# Reading a nanobody interface with the mitomycin resistance protein

The target, mitomycin resistance protein: MSSPDRRDDTTGQTDLLELANVGPAVARHLARVGITRTGQLAGLDPVELYDRLCALDGRRYDPCLLDTFMSAVEQADGGPARPWWDYTAGRKRLLSERVR

The starting nanobody: QVQLVESGGGLVQAGGSLRLSCAASGFTLAAMHMHWYRQAPGKEREWVAAITAKKDKTHYADSVKGRFTISRDNAKNTVYLQMNSLKPEDTAVYYCNVRRRISLYTTEEYWGQGTQVTVSA

The site centres on a target loop, A42 to D45, and nearby helices bearing Q40, V47, M70, D77 and L94. The binder meets it with its three variable loops (CDR1, CDR2 and CDR3) and part of its framework. Numbering is sequential along each chain and follows no antibody scheme.

All structures here are modelled, and the effects on binding are estimates that no experiment has tested. Each mutant is made from, and compared with, the best binder so far, called the incumbent.

## CDR3 and its surroundings

What's the verdict on R99->F with Y105->P?

Prediction: unfavourable, with far weaker binding. In the incumbent, R99 hydrogen-bonds to the backbone of target Q40 and A42, while Y105 rests against target V47, L94 and R98. Phenylalanine cannot make those bonds and proline removes the aromatic ring, but the mutant has no reliable pose to show which matters.

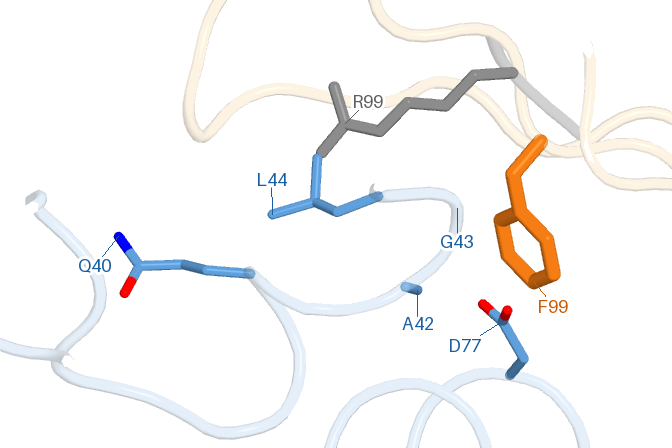
R99->F near target Q40, A42, G43 and L44, with the old side chain gray, the new one orange and the target's residues blue. Here and below, any dashes link polar atoms that lie close in one sampled model; only those that persist from model to model count as bonds in the text.

Would R99->S with Y105->N hurt how this binder sticks?

Prediction: yes, badly. The model cannot place this mutant with confidence. Both replacements are polar but may be too short to reach the old partners.

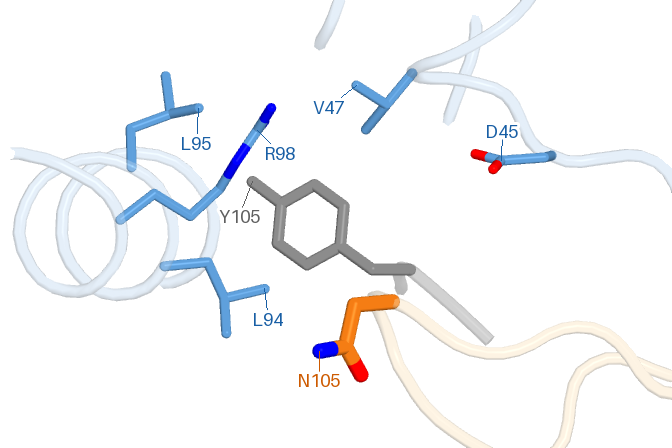
Y105->N, laid onto the incumbent's pose, near target V47, L94 and R98.

Is binding diminished by R99->Y, Y105->W and T107->N?

Prediction: yes, greatly. Binder T107 only grazes target G43 and D45, so the other two positions have more to lose. Bulk alone seems insufficient, though the new contacts are uncertain.

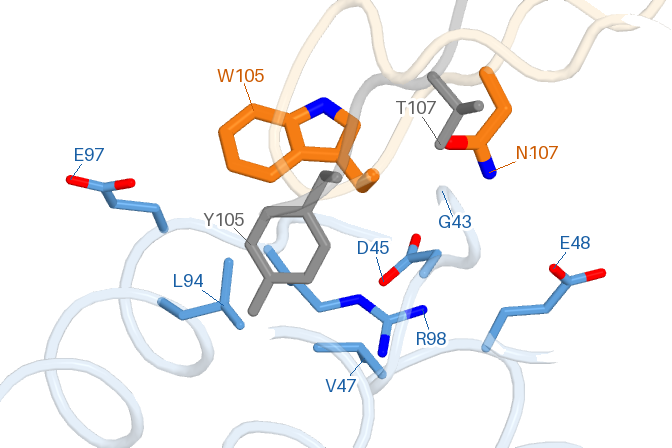
Y105->W and T107->N near target G43, D45, V47 and L94.

With A50->H and L104->W, is binding tightened or loosened?

Prediction: much loosened. Binder A50, in CDR2, just reaches target G39, and binder L104 lies against target M70 and L94. Both substitutions add bulk, so crowding is plausible, but no dependable pose confirms it.

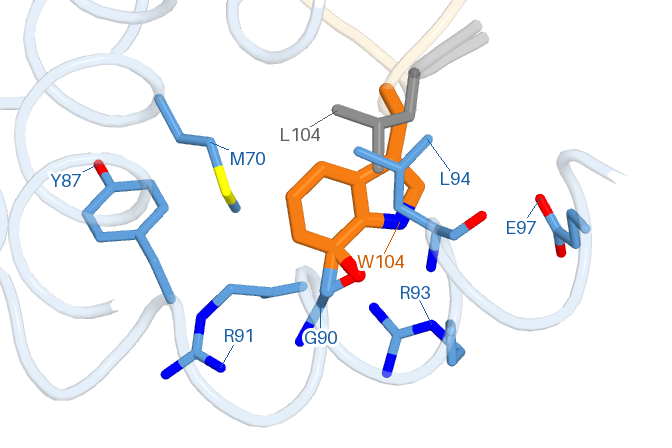
L104->W near target M70, Y87 and L94.

Would A50->V with L104->G help or hurt?

Prediction: neither, really, so the incumbent stays. Binder V50 settles against target G39, while G104 loses steady contact. Binder R101 and Y105 gain packing on target G43 and P46, respectively. The leucine appears either dispensable or compensated for.

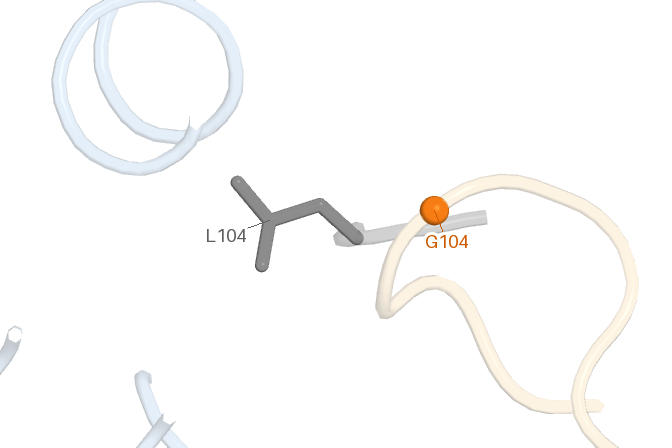
L104->G, with the old binder laid onto the new pose and no target residue near enough to draw.

How does the R99->L, R101->L mutant stack up against the incumbent?

Prediction: far behind it. Binder R101 normally forms a salt bridge with target D77 and a hydrogen bond to the L44 backbone. Leucine supplies neither charge nor side-chain hydrogen bonds at either position, which may explain why no convincing complex emerges.

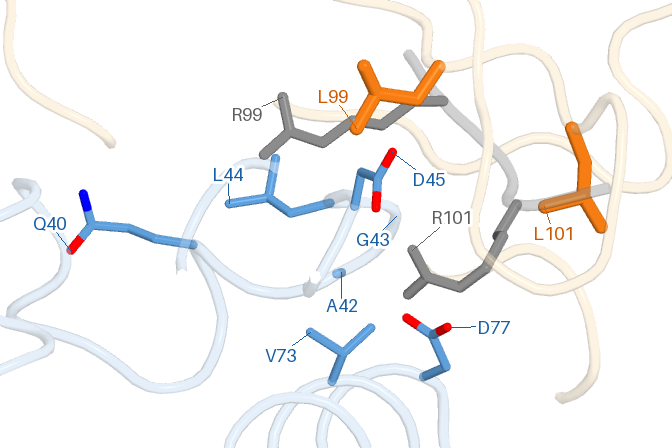
R99->L and R101->L near target Q40, A42, L44 and D77.

What's the verdict on L104->R with Y105->F?

Prediction: favourable, with improved binding, and this mutant becomes the incumbent. Binder R104 trades hydrophobic packing for a salt bridge with target E74, despite the like charge of target R82 nearby. Binder F105, lacking tyrosine's hydroxyl, nestles among target P46, M70, Y87 and L94, a largely nonpolar patch suited to a plain ring. Either substitution could drive the gain.

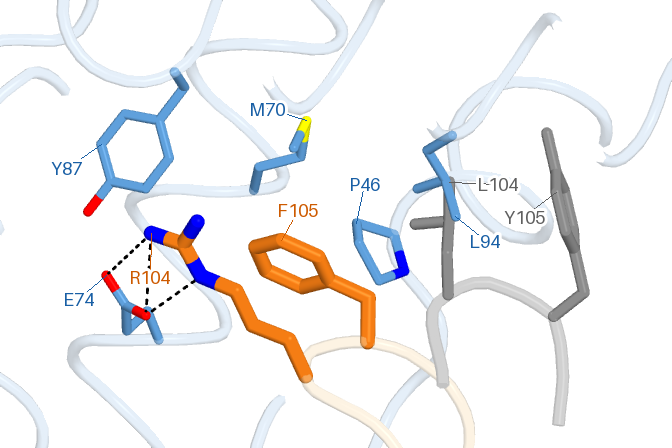
L104->R and Y105->F near target P46, M70, E74, Y87 and L94, with the old binder laid onto the new pose.

## CDR1 and CDR3 around the target loop

Would M32->G, H33->F and T106->R hurt binding?

Prediction: no, they should help, and all three carry forward. Binder R106 replaces a hydrogen bond to target R98 with a salt bridge to target D45. Binder F33 keeps histidine's packing on target A42, G43 and D77 but gives up its hydrogen bond to D77. Position 32 makes no steady contact either way. The new charge pair is a plausible contributor, though it is not tested alone.

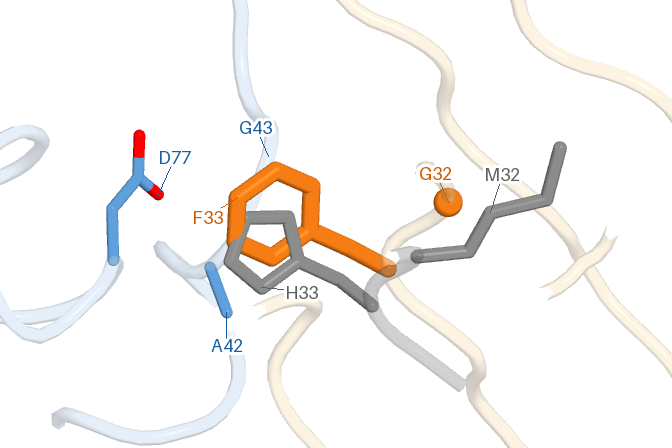
H33->F and M32->G, with target A42, G43 and D77.

Is binding diminished by F33->Y with F105->G?

Prediction: yes, diminished. Binder Y33 keeps the same partners, but G105 leaves the nonpolar patch almost untouched. Binder R104 and R106 also lose their salt bridges, suggesting that the ring between them helps position them.

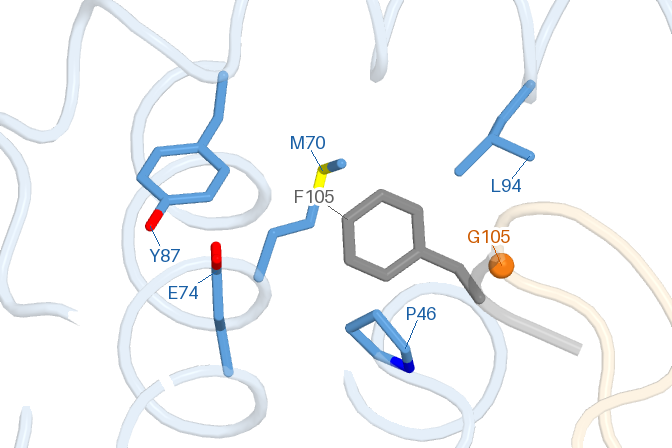
F105->G near target P46, M70, Y87 and L94.

With F33->W and R99->Q, is binding tightened or loosened?

Prediction: greatly loosened. Binder W33 regains a hydrogen bond to target D77. Binder Q99 still touches target G43 and L44 but lacks arginine's bonds to the Q40 and A42 backbone, and binder R101 loses its bond to target L44. Those backbone bonds probably outweigh the gain.

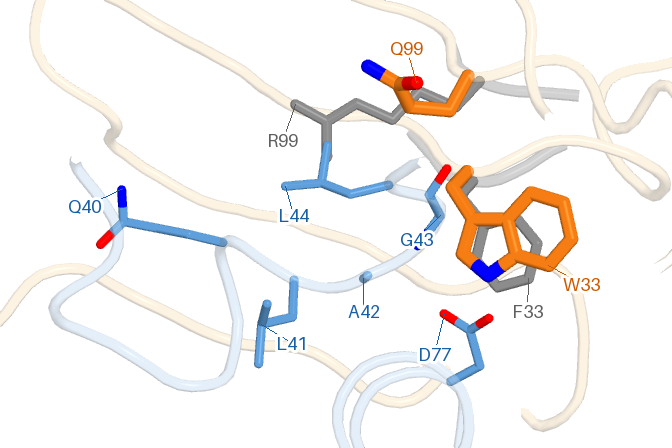
F33->W and R99->Q near target Q40, A42, L44 and D77.

## CDR2 and the flank of CDR3

Would T52->I with T107->S help or hurt?

Prediction: help, making this the new incumbent. Both threonines only brush the target. Binder I52 now presses against target A42 and D77, while binder S107 hydrogen-bonds to the backbone of target G43 and D45 and bonds to D45 through its own backbone too. Isoleucine may fill spare room, and shedding a methyl group may let serine approach more closely.

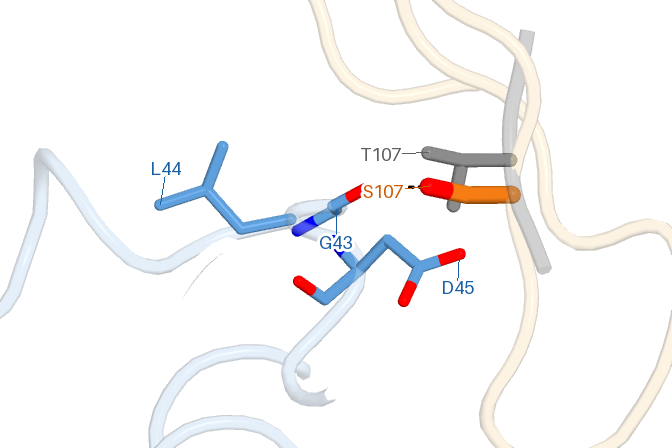
T107->S beside target G43, L44 and D45.

## The nonpolar patch and neighbouring charges

How does the R101->V, F105->H mutant compare with the incumbent?

Prediction: behind it. Binder V101 scarcely reaches target D77, forfeiting both the salt bridge and the bond to the L44 backbone. The more polar H105 keeps target M70 and Y87 but loses P46 and L94. Both changes could contribute.

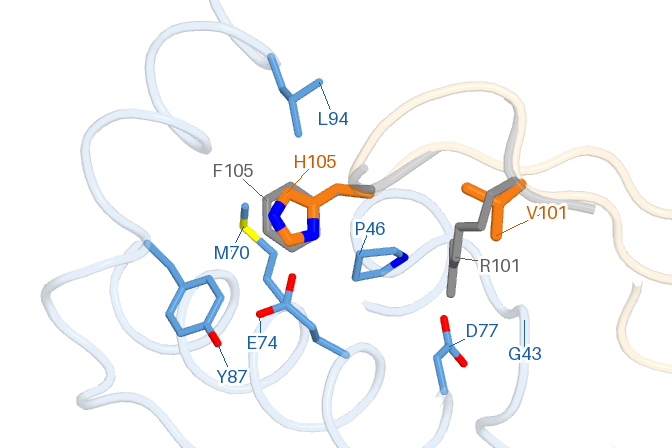
R101->V and F105->H near target P46, M70, D77, Y87 and L94.

What's the verdict on F105->Y with E109->N?

Prediction: neutral, with binding about unchanged, so neither is kept. Binder Y105 loses target P46 but retains M70, Y87 and L94, suggesting that the patch tolerates a hydroxyl. Binder position 109 gives up only a glancing contact with target L44.

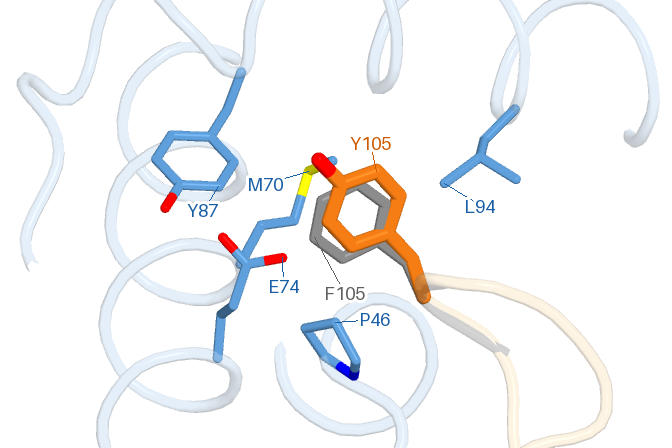
F105->Y near target P46, M70, Y87 and L94.

Would F33->L with F105->M hurt how the binder sticks?

Prediction: yes, severely. Both replacements remain hydrophobic, yet the mutant finds no trustworthy pose. Flat, rigid rings may fit these surfaces better than aliphatic chains do.

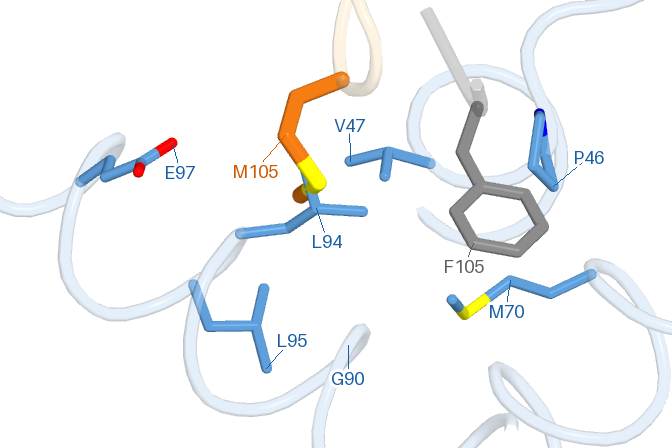
F105->M, laid onto the incumbent's pose, near target P46, M70 and L94.

Is binding diminished by F33->M with R104->K?

Prediction: yes, diminished. Binder M33 still meets target A42, G43 and D77, and binder K104 still pairs with target E74 near R82. The contacts do not explain the decline.

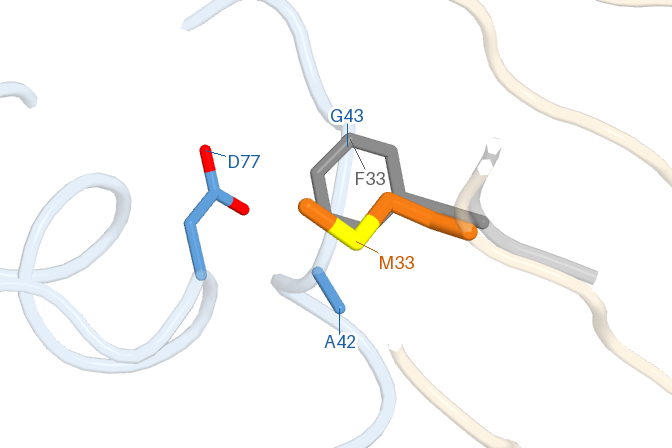
F33->M beside target A42, G43 and D77.

With R101->E and F105->A, is binding tightened or loosened?

Prediction: loosened by a wide margin. The pose is uncertain, but binder E101 would bring a negative charge toward target D77, and alanine could cover little of the nonpolar patch.

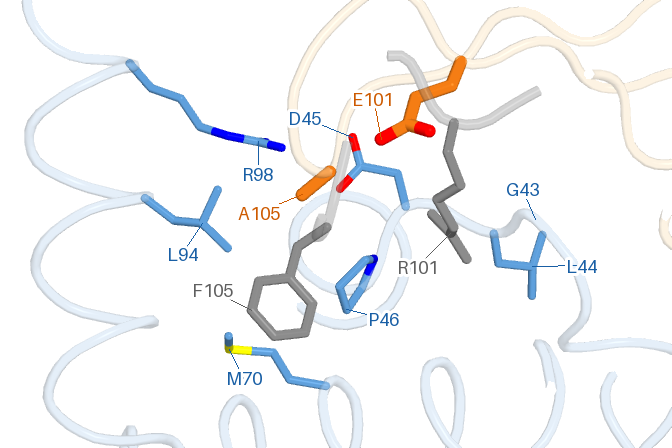
R101->E and F105->A near target G43, L44, P46, M70 and L94.

## The target loop's backbone

Would H35->D, R99->T and S107->R help or hurt?

Prediction: hurt, and heavily. All three original side chains hydrogen-bond to the target's backbone, binder H35 doing so at target A42. Shortening two and greatly lengthening the third probably disrupts that geometry, though the model offers no firm arrangement to inspect.

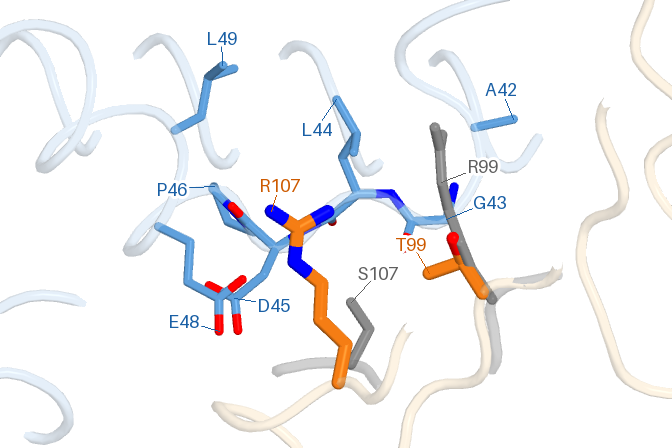
S107->R and R99->T, laid onto the incumbent's pose, near target A42, G43, L44 and D45.

## What this target wants

The best design carries M32->G, H33->F, T52->I, L104->R, Y105->F, T106->R and T107->S, and is predicted to bind far better than the start.

Its sequence: QVQLVESGGGLVQAGGSLRLSCAASGFTLAAGFMHWYRQAPGKEREWVAAIIAKKDKTHYADSVKGRFTISRDNAKNTVYLQMNSLKPEDTAVYYCNVRRRISRFRSEEYWGQGTQVTVSA

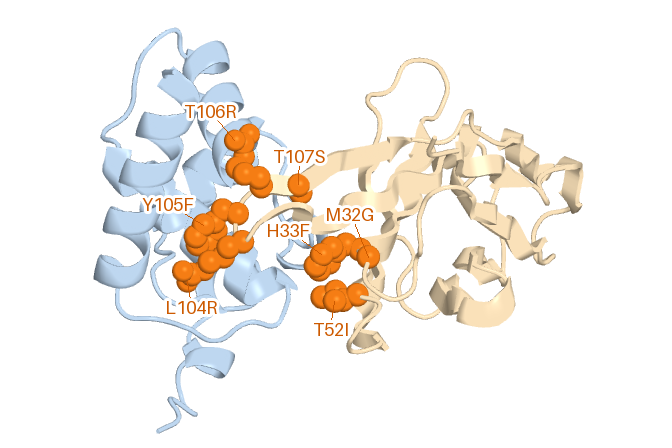
The final complex, with the target pale blue, the binder pale orange and side chains changed from the start as orange spheres.

The predictions favour a binder that hydrogen-bonds to the target's backbone from Q40 to D45, using H35, R99, R101 and a small serine at 107. They also favour arginines at binder positions 101, 104 and 106, facing target D77, E74 and D45, respectively.

For packing, they favour phenylalanine at binder position 33 and isoleucine at 52 against target A42 and D77, and phenylalanine or tyrosine at 105 against target M70, Y87 and L94. Binder framework residues W47 and D62 contact target R37 in both the first and final designs, but are never varied.

Because substitutions always come in groups, lessons about single positions remain inferences. The clearest is to keep binder R99, since every mutant replacing it is predicted to bind far worse. The predictions also argue against removing the positive charge at 101 or the aromatic rings at 33 and 105.